Fitting a helical minibinder to a thymidylate kinase-like domain

A surface that mixes greasy and charged side chains sets a binder two tasks: it must cover the hydrocarbon closely, and it must leave the polar groups with either water or a partner. This largely helical site, on a thymidylate kinase-like domain-containing protein from Alteromonadales, presented leucines and aromatic rings among lysine, aspartate and asparagine.

The target sequence was: MNCPFVVFEGIDGAGKTEISALVAKKLNGMHLESPTGKFNELRKYVDDNLSDNGRFHFYLASSYDLSNKVKESKASNTSIVCARYIHSTIIGYASRQNIDIESVYESILGKLNDIEQPDLTIFLYVDQDNQRSRITSRNDNQNSKNDYMCLQNEDYQKRLSANYRYVAEKEGWRYIDTSSKTIEEVVSLCIKSINSIQLYHDGPCNKICVTAYH

The starting binder, 92 residues long, was: MEDEALRIVARVIKEIAKLSGEELRDPETLVEILRKYRERIKGLDESDFLYVPFATGLAFYREMRRLLGREGDDASEFEEIYFRVLRLVESD

Modelled complex:
Amino acid sequence: MNCPFVVFEGIDGAGKTEISALVAKKLNGMHLESPTGKFNELRKYVDDNLSDNGRFHFYLASSYDLSNKVKESKASNTSIVCARYIHSTIIGYASRQNIDIESVYESILGKLNDIEQPDLTIFLYVDQDNQRSRITSRNDNQNSKNDYMCLQNEDYQKRLSANYRYVAEKEGWRYIDTSSKTIEEVVSLCIKSINSIQLYHDGPCNKICVTAYH
Amino acid sequence: MEDEALRIVARVIKEIAKLSGEELRDPETLVEILRKYRERIKGLDESDFLYVPFATGLAFYREMRRLLGREGDDASEFEEIYFRVLRLVESD
């Protein structure tokens, strides 16, 4: 596999942006964070002024923009490493609205079939204590509204964590616990996971194929 | 060189700025403005195709709020604008 599309998912404070950027650098690939491109120019207004439903549709549209960038990168032999993709949007919306996540997936099923699928999704886990410490240690001007909502609403935090675990298990995401690891240790584990999918080839190896597919 | 999607949005924003409050009460006003750009929008790549409905919908919604001072849950008003525009550009 020459140009993997790798996505990082997880709750705020798990280090997705920093870890994904370092992984992209090690792959000599492109680092993206959702929303991308022109959609990123609208993000502040959307977050400040639209309801959760408006934001949901915004981030869904941004996922199509990211998917098109992945198609272009594959054509130019460039790896893509992205912090957040369509599942972040679905998981976040279901958790904020306190609705059944399968109902959200069902409502957009046709749209899910038309986007590029990651070759690997890495689920970065962080325990609640480390999450709180990492978020509160950052400059307030750099924190998003979602960061503060995680700190202020324990029921939302529980639903968010549960929905991430549910989707990660259902989709077979690669789990990495960041709670007691350095960034360098986490990056090393990520690279090992990516290299294991790159060993896959047409000659079947059931152990490798099982790992690569879930 | 100027991006085609940004050029369309810029032209639509200028048209939106000329609208009366009465025209801004009706989301079909934006649909009629965009109708003349429909073929140019359909010719954009997939990401820009979705960007133009969203950006112009936001511009219309923002001007509506500025002139009309709407309160409460503004999401349903934006959603109505956005979906009407999206339906226009997605239709055959």

All structures and binding outcomes here were estimated by computation, and none was measured. Each variant was built on the best design so far, called the current lead, and compared with it.

The swap R65I replaced the binder's Arg65, in helix 4, which only grazed the target's Asn49. It was predicted to be unfavorable. The variant could not be placed reliably on the target, so its contacts were unknown. Isoleucine probably lacked the reach and hydrogen-bonding groups to suit this polar edge.

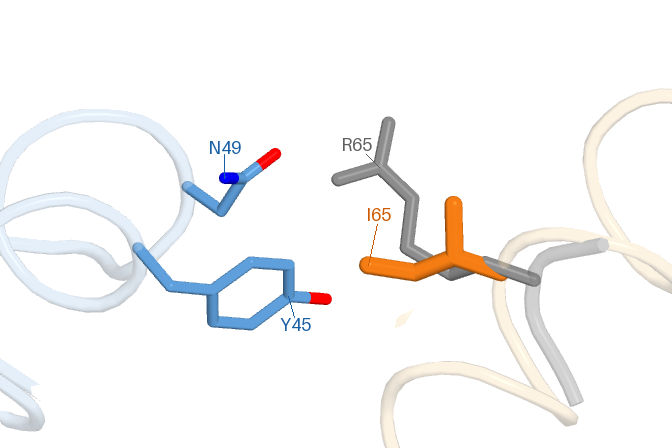
R65I, overlaid on the earlier pose near the target's Tyr45 and Asn49, with the old side chain gray, the new one orange and target residues blue. Dashes in these pictures mark polar contacts in a single prediction; only those that persist from model to model count as bonds in the text.

A55M lengthened the binder's Ala55, a helix 4 residue in faint contact with the target's Leu42. Once it was introduced, the predicted interaction weakened sharply, and no dependable pose emerged. A lightly touching alanine need not border an empty pocket, and methionine may simply have lacked room.

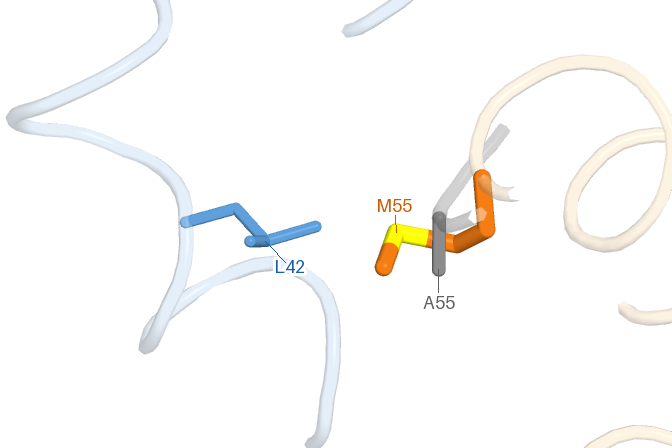
A55M beside the target's Leu42.

F78E put a carboxylate in place of the binder's Phe78, which lay in helix 5 against the target's Leu50. The computed binding outlook was negative, with the pose uncertain. Covering leucine with a charged group would likely cost hydration and return little hydrophobic contact.

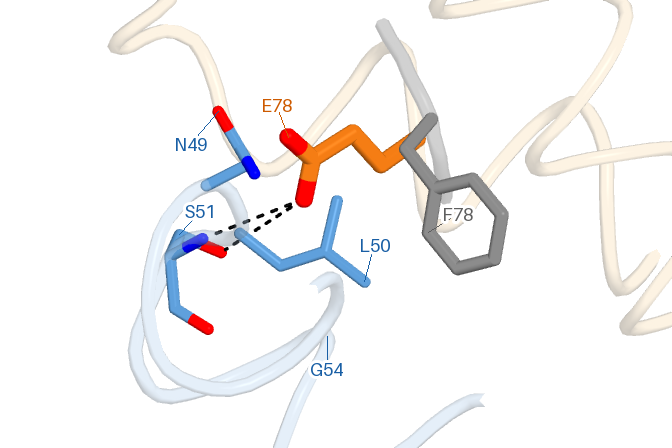
F78E with the target's Asn49, Leu50, Ser51 and Gly54.

F54N changed the binder's Phe54, whose ring extended from helix 4 to meet the target's Phe58. In this variant, the modelled interaction was greatly weakened and the placement was unreliable. A short, polar amide presumably could not reproduce the phenyl ring's fit against an aromatic neighbor.

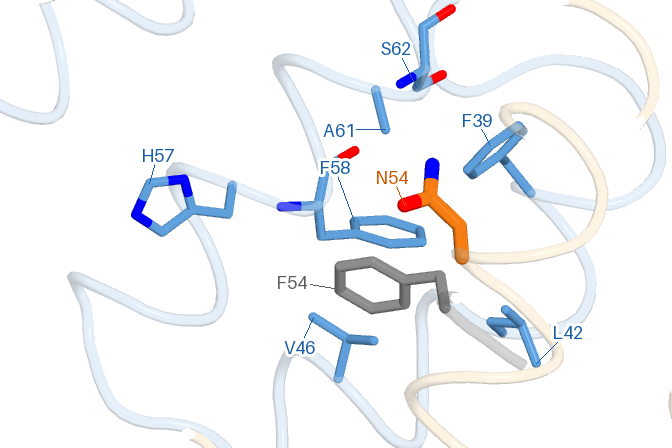
F54N, overlaid on the earlier pose among target residues including Leu42, Val46 and Phe58.

D3E added a methylene to the binder's Asp3, a loop residue that lay against the target's Lys38 and formed a salt bridge with it. The predicted interaction lost strength against the current lead, and no trustworthy pose was found. Since the charge was unchanged, the length or flexibility of the side chain may have mattered.

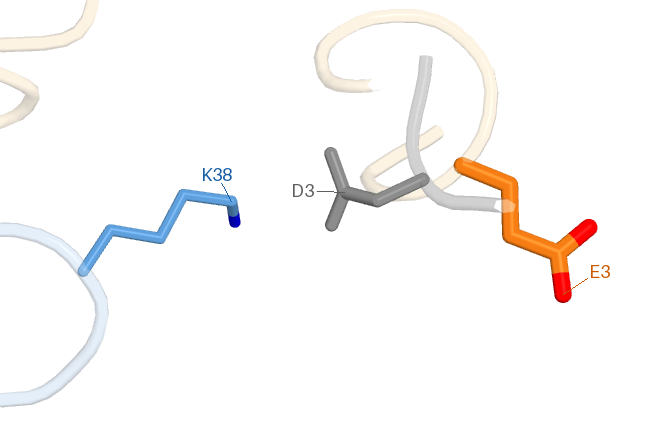
D3E, overlaid on the earlier pose beside the target's Lys38.

F83G removed the side chain of the binder's Phe83, which rested on the target's His57 from helix 5. The swap was predicted to leave the complex about as stable as before. Glycine made no steady contact. Elsewhere, the binder's Asp45 gained a hydrogen bond to the target's Asn68, while its Glu46 came near the like-charged target residue Asp114. The ring appeared dispensable, although these shifts may have masked a loss. The starting design remained the current lead.

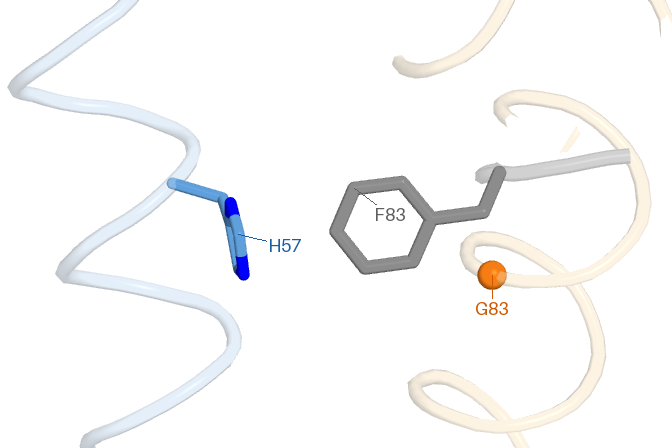
F83G beside the target's His57.

Y82T shortened the binder's Tyr82, also in helix 5, which brushed the target's His57 and Ala61. It had essentially no predicted effect and was not kept. Threonine had no lasting target contact, but the binder's Asp45 again hydrogen-bonded to the target's Asn68, and its Phe54 gained contact with the target's Leu50 and His57. The tyrosine probably contributed little that small adjustments could not replace.

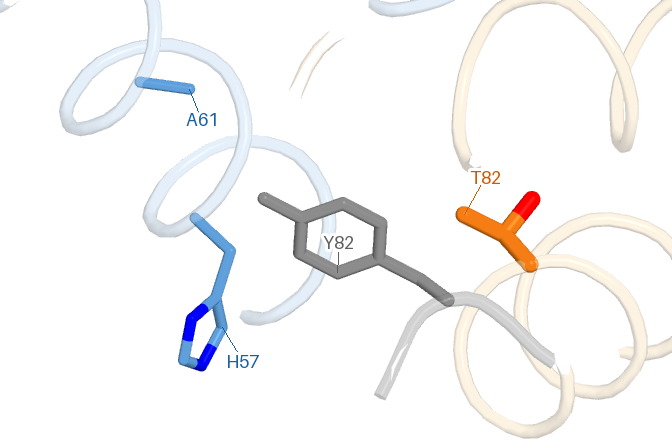
Y82T with the target's His57 and Ala61.

F54R/R62A altered two helix 4 residues of the binder: Phe54, which met the target's Phe58, and Arg62, which lay along the target's Tyr45. Once both swaps were introduced, the computed interaction weakened greatly and the pose became uncertain. Burying a charge among nonpolar groups and uncovering the tyrosine were both plausible costs, but they could not be separated.

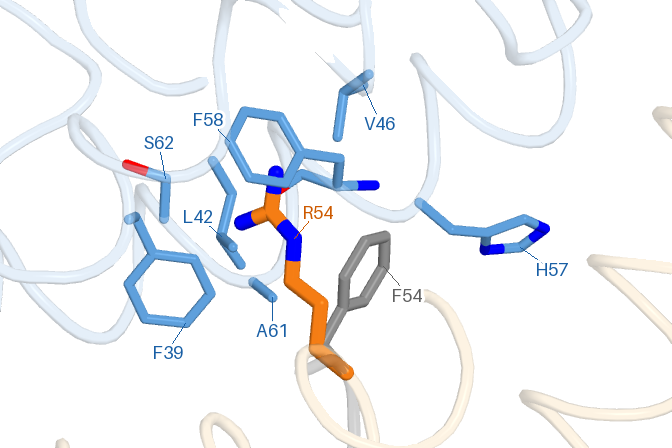
The F54R swap of F54R/R62A, overlaid on the earlier pose near target residues including Leu42, Val46 and Phe58.

A55F placed a ring at the binder's Ala55, next to the target's Leu42. The predicted binding outlook was strongly negative, with no reliable placement. Flexible methionine and rigid phenylalanine had now fared alike, which suggested that space here was too tight for a large side chain, however hydrophobic.

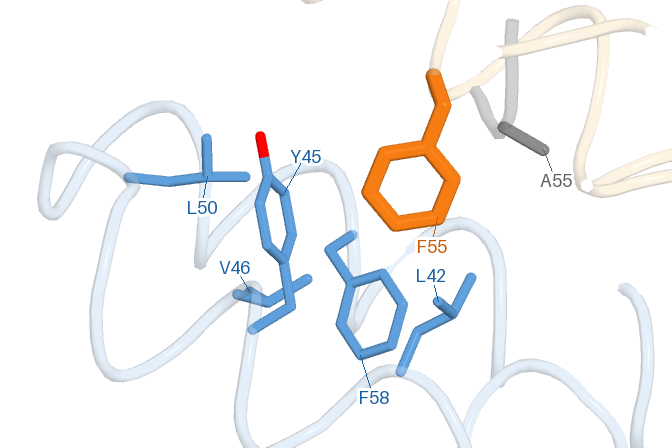
A55F among the target's Leu42, Tyr45, Val46, Leu50 and Phe58.

E79A trimmed the binder's Glu79, which reached from helix 5 to the target's Asn53. In this variant, the predicted interaction was weakened, and its geometry was unresolved. Alanine was probably too short, and too poor a polar partner, for this part of the rim.

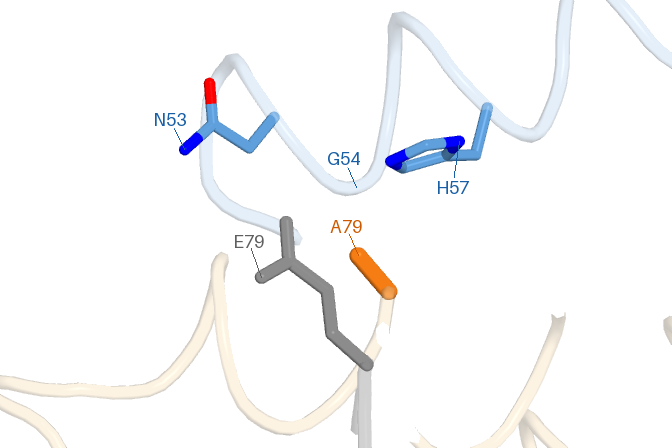
E79A with the target's Asn53, Gly54 and His57.

F54W enlarged the ring of the binder's Phe54, the partner of the target's Phe58. The modelled interaction lost strength against the current lead, though less than with asparagine, and the pose was again doubtful. Aromatic character alone evidently did not suffice, so the site may have favored the particular size and shape of phenylalanine.

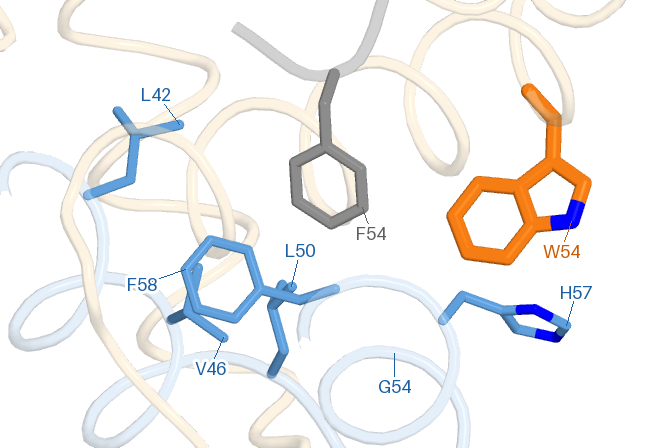
F54W, overlaid on the earlier pose near target residues including Leu50, His57 and Phe58.

Y51D replaced the binder's Tyr51, which spanned the target's Lys38, Phe39 and Leu42 from helix 4. The swap was predicted to destabilize the complex severely, and no credible pose remained. Aspartate could in principle pair with lysine, but it would likely forfeit the broad ring contact and put charge beside two hydrophobic residues.

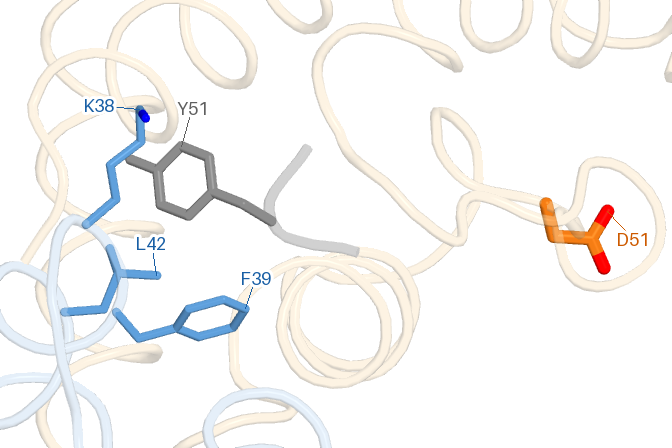
Y51D, overlaid on the earlier pose with the target's Lys38, Phe39 and Leu42.

E46P/S47Q changed neighbors at the start of the binder's helix 4, where Glu46 touched the target's Asn68 and Ser47 touched the target's Asp65. The pair was predicted to be unfavorable, and the variant could not be positioned with confidence. Proline may have constrained the backbone, or glutamine may have been too long, but neither swap was tested alone.

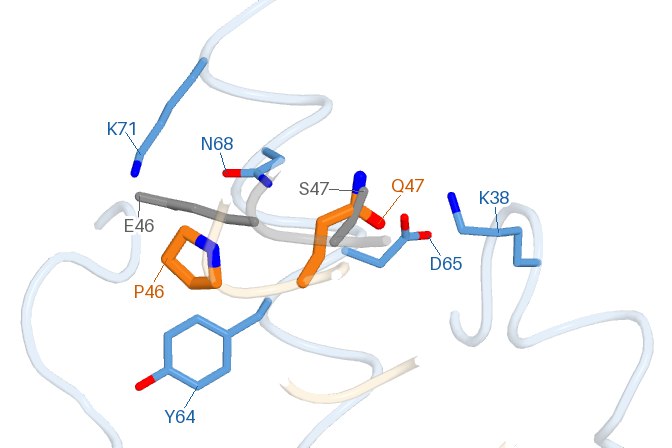
E46P/S47Q near target residues including Tyr64, Asp65 and Asn68.

L50W/F54Y enlarged two helix 4 residues of the binder: Leu50, which rested against the target's Tyr64, and Phe54, against the target's Phe58. With both introduced, the predicted interaction weakened markedly and lacked a dependable pose. The indole might have crowded the interface, or the added hydroxyl might have been buried without a partner. Their shares of the loss were unknown.

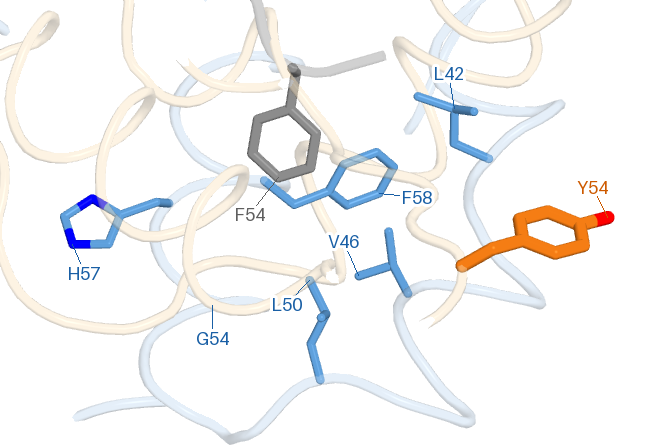
The F54Y swap of L50W/F54Y, overlaid on the earlier pose near target residues including Leu50, His57 and Phe58.

S47A removed the hydroxyl from the binder's Ser47, beside the target's Asp65. The computed binding outlook was positive, and this variant became the current lead. Ala47 touched the target's Tyr64 as well as Asp65. Elsewhere, the binder's Asp45 hydrogen-bonded to the target's Asn68, its Glu79 did so to the target's Ser51, and its Ala75 reached the target's Leu50. A small, helix-favoring residue with no hydroxyl to dehydrate may have allowed closer seating.

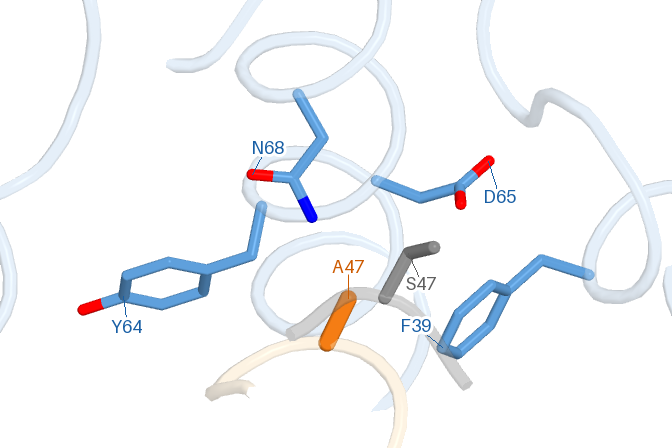
S47A with the target's Phe39, Tyr64, Asp65 and Asn68.

A75P altered the binder's Ala75, in helix 5, which now touched the target's Leu50 and Ser51. In this variant, the predicted interaction was strengthened, so the swap joined S47A in the current lead. Pro75 kept the same partners. The binder's Leu58 picked up contact with the target's Leu50, while its Glu79 lost contact with the target's Gly54. These shifts did not clearly explain the gain. Proline is often accommodated in a helix's first turn, and it may have stiffened this one against the target's loop.

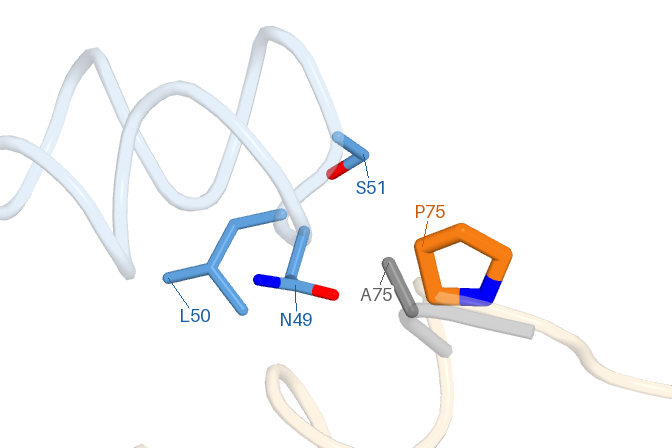
A75P with the target's Asn49, Leu50 and Ser51.

E46R/F83Y reversed the charge of the binder's Glu46, by now against the target's Tyr64, and added a hydroxyl to its Phe83, against the target's His57. The modelled interaction gained strength over the current lead, and both swaps were carried forward. Arg46 stayed on the tyrosine, although near the like-charged target residue Lys111. Tyr83 kept the histidine contact and added a hydrogen bond to it. The binder's Phe54 also gained contact with the target's His57, and its Phe78 with the target's Gly54. The hydrogen bond may have improved a contact that had seemed dispensable, or arginine may have suited the nearby target residue Asp114 better. Neither swap could be credited alone.

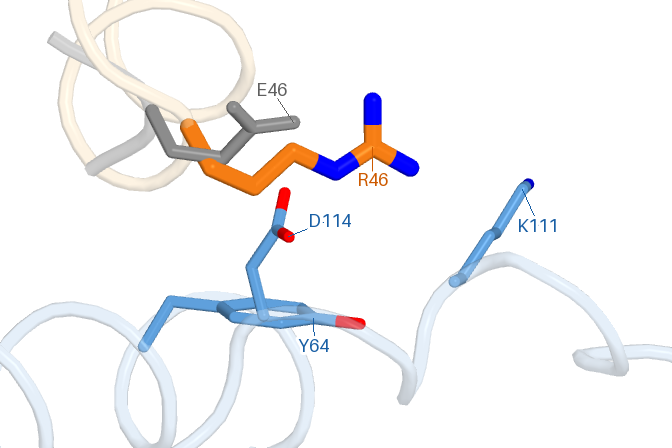
The E46R swap of E46R/F83Y with the target's Tyr64, Lys111 and Asp114.

A47L enlarged the binder's Ala47, which sat against the target's Tyr64 and Asp65. The swap was predicted to destabilize the complex severely, left no reliable pose and was discarded. Together with the alanine result and the less clear-cut glutamine variant, this suggested room for only a very small side chain.

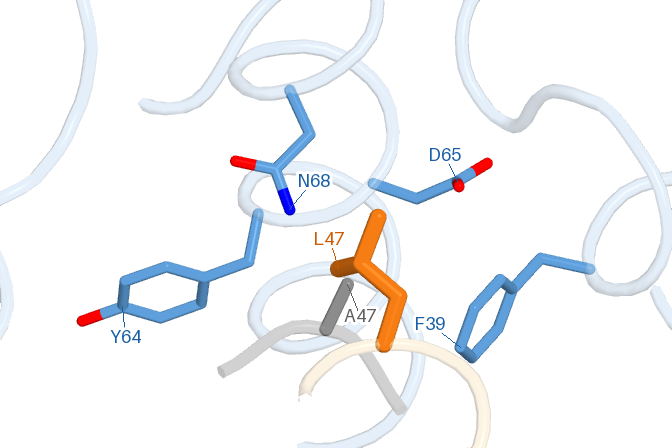
A47L with the target's Phe39, Tyr64, Asp65 and Asn68.

The best design overall carried E46R/S47A/A75P/F83Y. It had a confidently modelled interface and was predicted to bind far better than the starting design.

Its sequence was: MEDEALRIVARVIKEIAKLSGEELRDPETLVEILRKYRERIKGLDRADFLYVPFATGLAFYREMRRLLGREGDDPSEFEEIYYRVLRLVESD

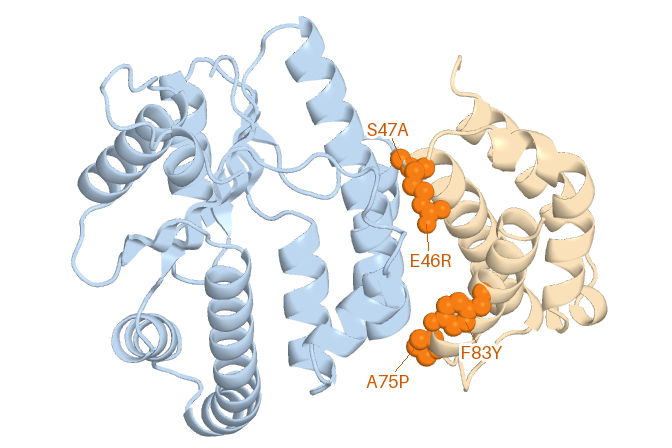
The final complex, with the target pale blue, the binder pale orange and the side chains that differ from the start as orange spheres.

The predictions favored a closely fitted hydrophobic center. The binder's Tyr51 covered the target's Lys38, Phe39 and Leu42, its Phe54 met the target's Val46, Leu50, His57 and Phe58, and its Phe78 lay against the target's Leu50 and Gly54. The binder's Leu50, Leu58 and Tyr61 extended this surface but were never changed singly. Alanine was favored at binder positions 47 and 55, and proline at 75.

Around that center, the predictions favored polar side chains of suitable reach on the binder: Asp3 for the target's Lys38, Arg65 for its Tyr45 and Asn49, and Glu79 for its Ser51 and Asn53. The binder's Arg46 and Tyr83 were supported only as a pair, while positions 82 and 83 each tolerated losing a ring. The changes to avoid, by these predictions, were small polar or charged replacements for the central aromatics, a larger ring at binder position 54, and added bulk at 47 or 55.